The target is a DUF2294 family protein from Thermoleophilia, and the sequence shown may be one domain of it. The binding site lies across a set of beta strands and their adjoining loops.

Target sequence: MTRELERIQGGELLAAISNAMVRLRKEHAGKGPTEAKTYWAGDDMLIVLMGGGYTAAEETLYQEGRGDTVRHSRQAFQDVLEGRMREIIGDMTRREVVAFMSASHQSPDLALEVFVLAPTESDSPTTARDQTSPEG

Starting minibinder, 70 residues: MSWAELVKEVLEDLKEQIEELREFAREVEESGEEGSEEIAKSAYRRARLLSKSYDGLKEVLKKVEEEEAQ

Binder helix 1 lies against target residues including M101, H105 and L110, while helix 2 crosses the target's Y39, M45 and I47. All structures and outcomes here are computed, so each verdict reflects a predicted interface and no measured affinity. Each design makes one substitution in the reference, the best design so far, and that substitution is carried forward only if the design becomes the new reference.

What does E59M do in binder helix 2?

Result: Predicted affinity is about unchanged. Glutamate rests against target A41 and hydrogen bonds to the backbone of G42. Methionine keeps only the A41 contact, suggesting that the hydrogen bond is dispensable when packing remains.

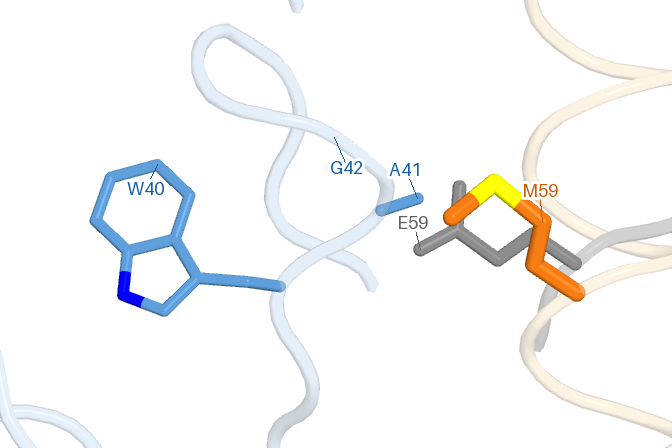
E59M beside target W40, A41 and G42, with the old side chain gray, the new one orange and target residues blue. Here and below, any dashes link polar atoms that lie close in one sampled model; the text counts only contacts that most of the models share.

What about E59A at the same position?

Result: This design is a poorer predicted binder. Alanine keeps neither the bond to target G42 nor the contact with A41. Set beside methionine, it implies that reaching A41 is useful.

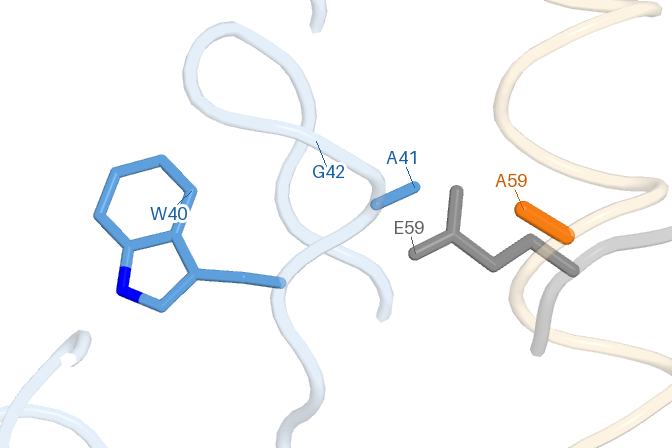
E59A with target W40, A41 and G42.

How does L57M in helix 2 fare?

Result: The calculation disfavors it. Leucine meets target I47, L112 and V114, whereas methionine meets only I47, and binder E59 also loses its packing against target A41. Branched leucine probably fits this hydrophobic patch better than a flexible, unbranched chain.

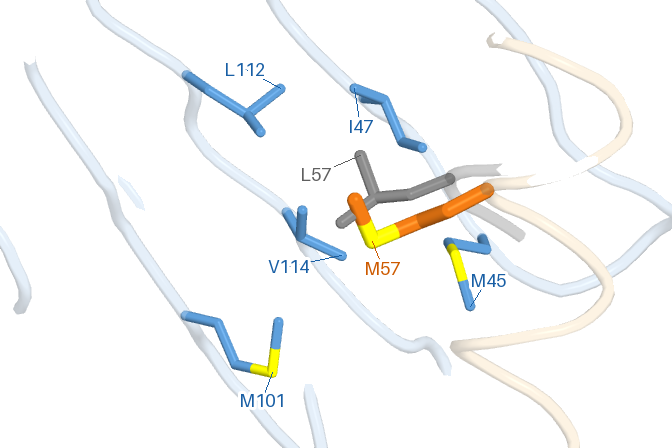
L57M among target M45, I47, M101, L112 and V114.

What happens with G56M, one position earlier?

Result: Predicted affinity falls sharply. Glycine only grazes target A41, M45 and I47, and with methionine the binder cannot be placed reliably. The helix may pass too close to the target to admit a side chain.

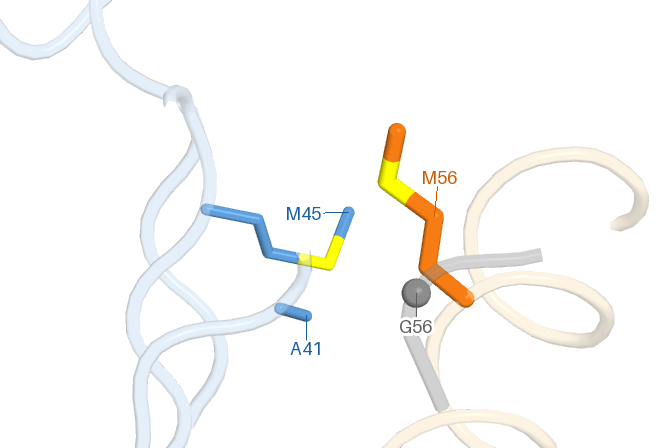
G56M beside target A41 and M45.

How does the smaller substitution G56S compare with the reference?

Result: It is far inferior by the score. Glycine's light contact again gives way to an uncertain binding arrangement. Since serine is small and polar, lack of room is a likelier cause than anything peculiar to methionine.

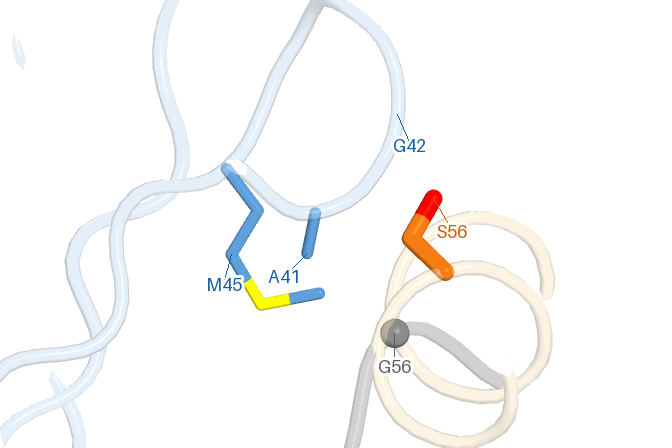
G56S near target A41, G42 and M45.

What follows from reversing a helix 2 charge with K63E?

Result: The two designs are about level by the score. Lysine's hydrogen bond to the target W40 backbone disappears, but glutamate still lies against target Y39. Covering that ring seems to matter more than the charge.

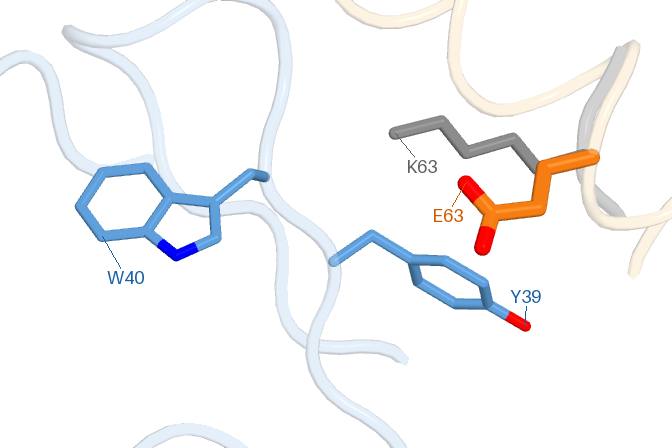
K63E with target Y39 and W40.

What does an aromatic ring do in G56Y?

Result: It is predicted to destabilize the complex greatly. Where glycine skims the target, tyrosine leaves no dependable placement. Three quite different side chains share this outcome, which supports a steric explanation.

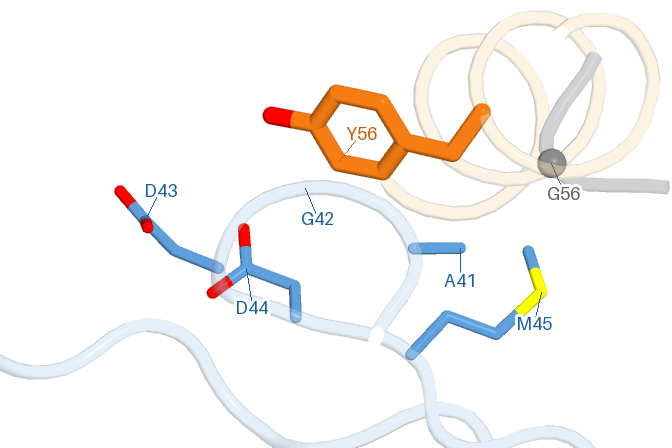
G56Y beside target A41, G42, D43, D44 and M45.

How does E9Y in helix 1 fare?

Result: Predicted affinity rises, and this design becomes the reference. Glutamate scarcely reaches target H105, while tyrosine packs against it. An aromatic ring plausibly offers the histidine a broader surface than a flexible acidic chain does.

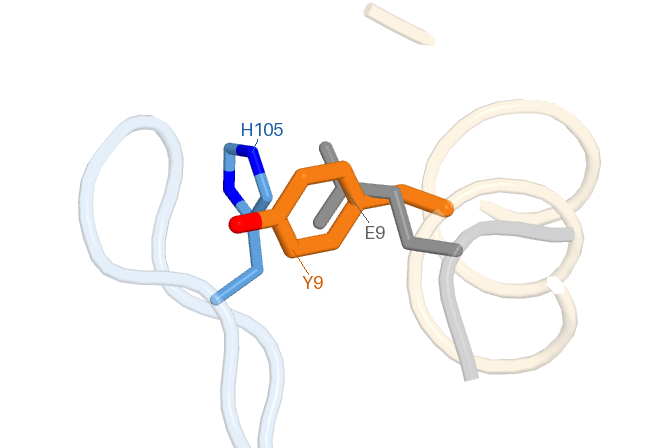
E9Y next to target H105.

What is the effect of R45H in helix 2?

Result: The design is inferior by the score to the reference, which now carries Y9. Neither arginine nor histidine makes a lasting contact with the target, so the contacts do not explain the loss.

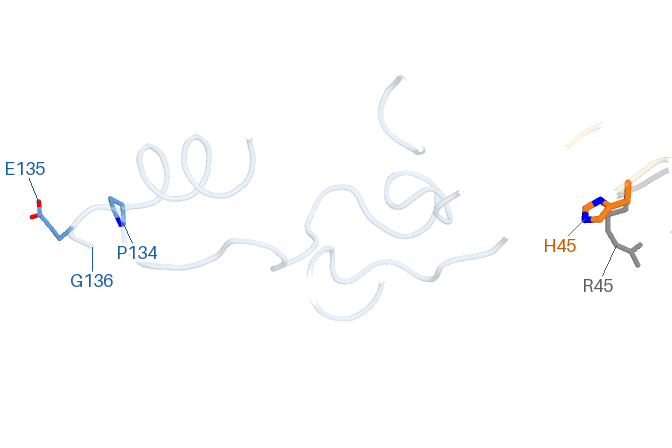
R45H with target P134, E135 and G136.

What comes of adding one carbon with V60I?

Result: Predicted affinity falls. Isoleucine keeps valine's contacts from helix 2 to target Y39 and I47 and adds A41, but binder L6 loses touch with target P108. The extra bulk may shift the binder at the other helix's expense.

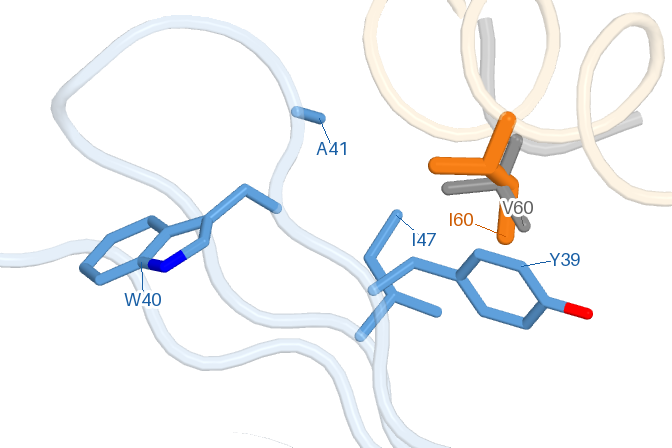
V60I among target Y39, W40, A41 and I47.

How does the charge reversal E59K turn out?

Result: It is strongly disfavored by the calculation. Lysine loses glutamate's contacts with target A41 and G42. Packing also disappears between binder Y9 and target H105, and between binder E67 and target Y39. Since neutral methionine is tolerated, the positive charge or the missing A41 contact may be unsettling the wider interface.

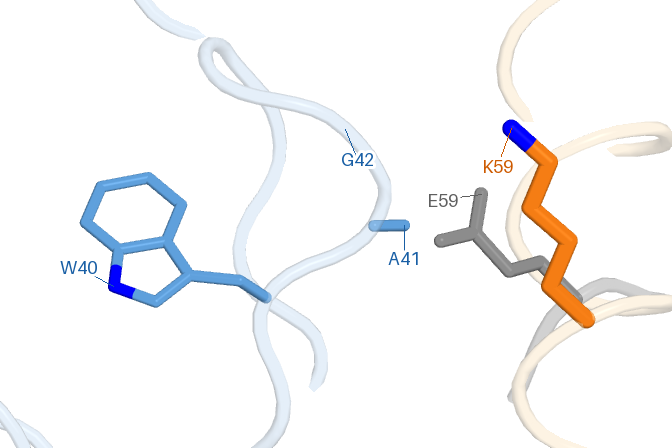
E59K beside target W40, A41 and G42.

What does L6K do in helix 1?

Result: This is a better predicted binder and becomes the reference, carrying both E9Y and L6K. Leucine touches target H105, P108 and L110, and lysine keeps the latter two. Binder Y9 gains target P108, while binder V10 trades target L112 for H105 and L110. Lysine's carbon chain may supply the packing while its charged tip stays in water, letting the helix settle differently.

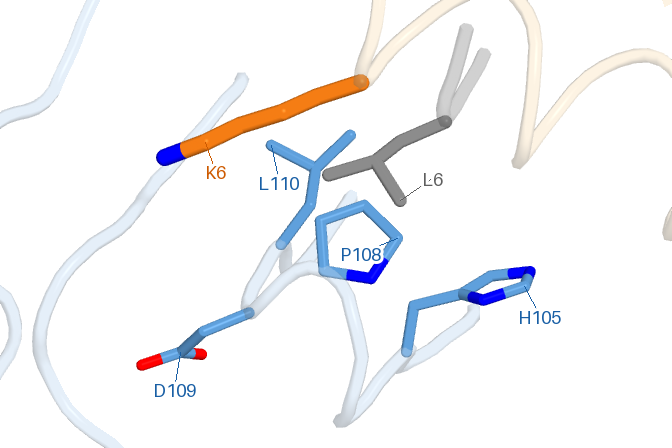
L6K with target H105, P108, D109 and L110.

What happens with K52Y in helix 2?

Result: The calculation has no clear preference, so K52 stays. Lysine forms a salt bridge with target D44 and lies against M45 and V116. Tyrosine keeps both nonpolar partners and meets D44 through packing and a hydrogen bond, apparently an even trade.

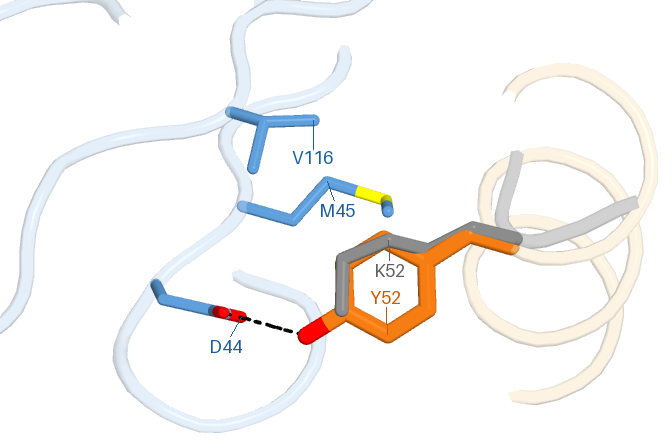
K52Y beside target D44, M45 and V116.

How does L50K, also in helix 2, compare?

Result: Predicted affinity holds about steady, and leucine is retained. Its packing against target M101 dwindles to a glancing touch with lysine, while binder V10 moves from target H105 back to L112. This particular contact with M101 appears to contribute little.

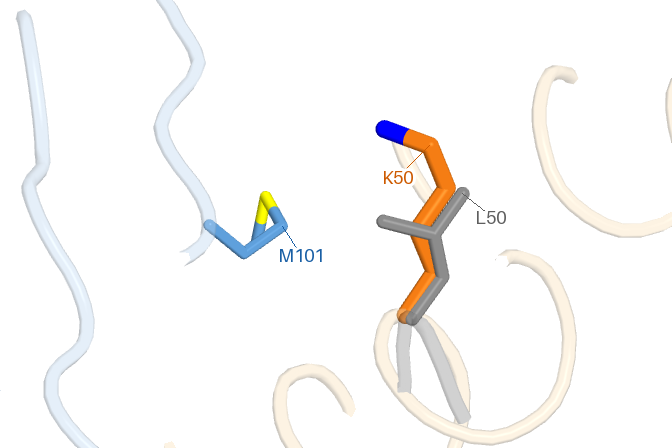
L50K next to target M101.

What does removing a binder side chain with L49G do?

Result: It is predicted to destabilize the complex. Leucine reaches from helix 2 to target A99 and M101, and glycine holds neither. Lost hydrophobic packing is a likely cause, perhaps compounded by glycine's weak tendency to form helices.

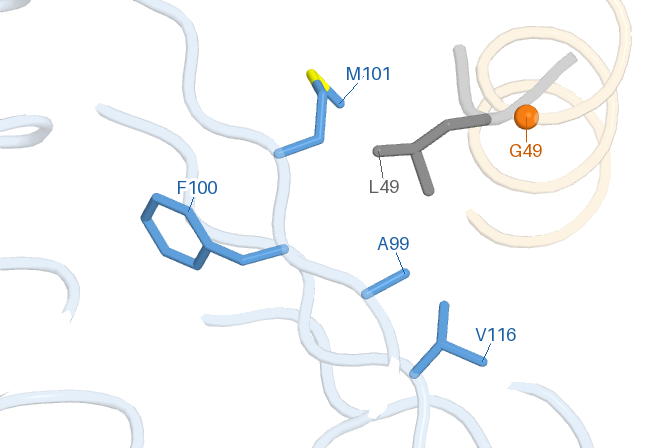
L49G with target A99, F100, M101 and V116.

How does K6W in helix 1 fare?

Result: The design is inferior by the score. Lysine touches target P108 and L110, whereas tryptophan spreads over A103, S104, H105, L110 and A111. Binder Y9 and V10 lose the contacts they gained with L6K, and V10 returns to target L112. The large ring seems to make its own contacts at its neighbors' expense.

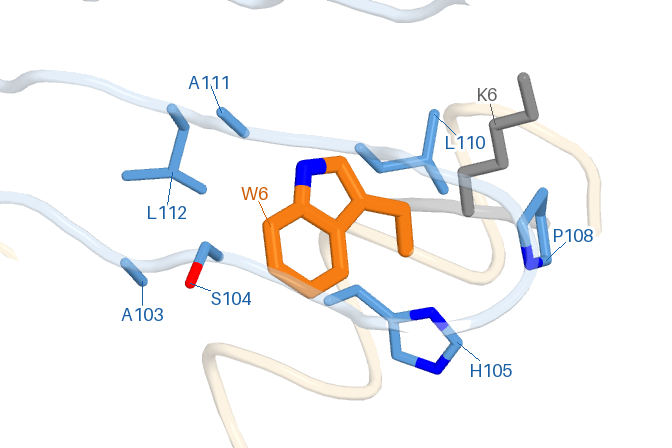
K6W among target A103, S104, H105, P108, L110, A111 and L112.

What about a larger binder side chain, L49F?

Result: Predicted affinity falls. Phenylalanine keeps leucine's partners, target A99 and M101, and adds F100 and V116, so no lost contact explains it. With glycine also disfavored, leucine's size and shape may simply fit better.

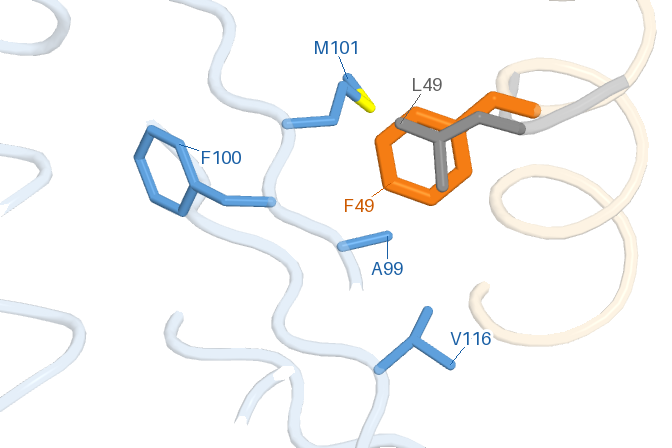
L49F beside target A99, F100, M101 and V116.

What follows from introducing a charge with L57K?

Result: This is a much poorer predicted binder. Leucine rests on target I47 in the current reference, and with lysine no trustworthy binding arrangement emerges. Burying a charge in this hydrophobic patch probably costs more than methionine's change of shape.

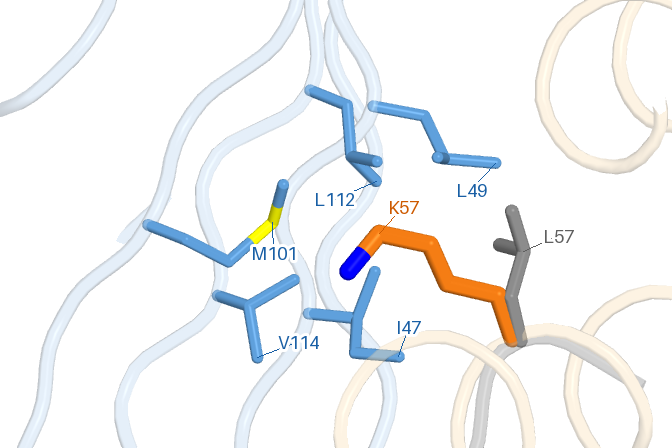
L57K laid onto the earlier design's pose, with target I47, L49, M101, L112 and V114.

What does W3A do near the start of helix 1?

Result: Predicted affinity falls steeply. Tryptophan hydrogen bonds to target E35 and packs against the target's E35, L49, M50 and L110, and alanine keeps none of this. Binder Y9 also loses target P108, and binder V10 shifts from target H105 to L112. The indole, a broad ring with a hydrogen bond donor, probably anchors this end of the helix.

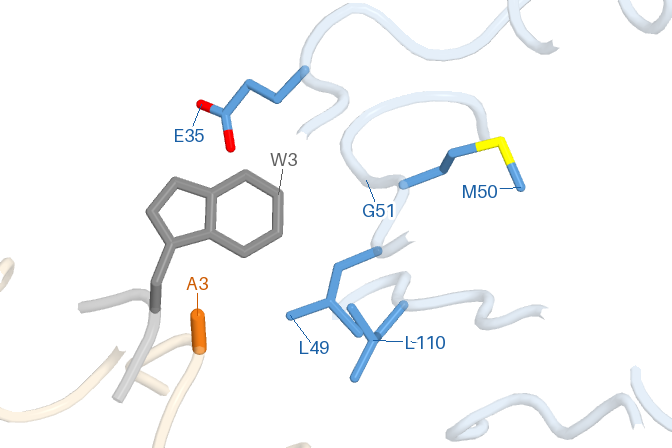
W3A with target E35, L49, M50, G51 and L110.

Which design is best overall?

The design carrying E9Y and L6K is far superior to the start by the score, and its interface is predicted with confidence.

Final sequence: MSWAEKVKYVLEDLKEQIEELREFAREVEESGEEGSEEIAKSAYRRARLLSKSYDGLKEVLKKVEEEEAQ

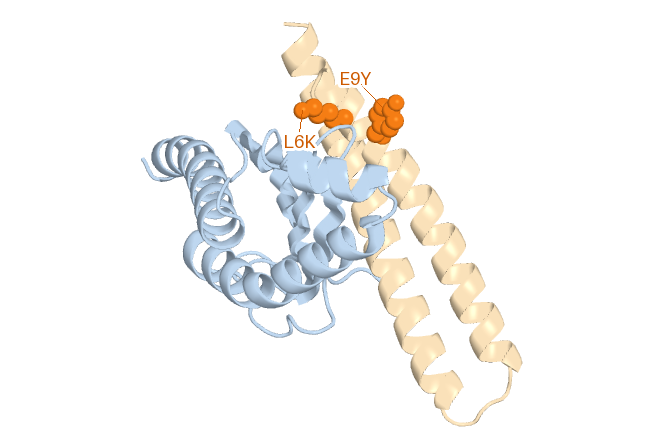
The whole final complex, with the target pale blue, the binder pale orange and the side chains changed by L6K and E9Y as orange spheres.

What does this target want from a binder?

On helix 1, the predictions favor tryptophan at position 3, covering the target's L49, M50 and L110 and bonding to E35. Near target H105 and P108, they prefer tyrosine to glutamate at position 9, and lysine to leucine or tryptophan at position 6.

On helix 2, they favor glycine at position 56 and moderately sized aliphatic side chains around it: binder L49 against target A99 and M101, L57 against target I47, and V60 against target Y39 and I47. Position 59 suits glutamate or methionine, although E59 keeps only its bond to target G42 in the final model. Binder E67 forms a salt bridge with target K37, but its importance is untested. Positions 50, 52 and 63 each tolerate the one alternative tried, while arginine is preferred to histidine at 45 for reasons that are unclear.

The calculation most strongly disfavors a side chain at binder position 56, lysine at 57 or 59, and loss of the W3 ring. It also disfavors the bulkier residues tried at 6, 49 and 60, each of which touches more of the target yet gives a poorer predicted binder.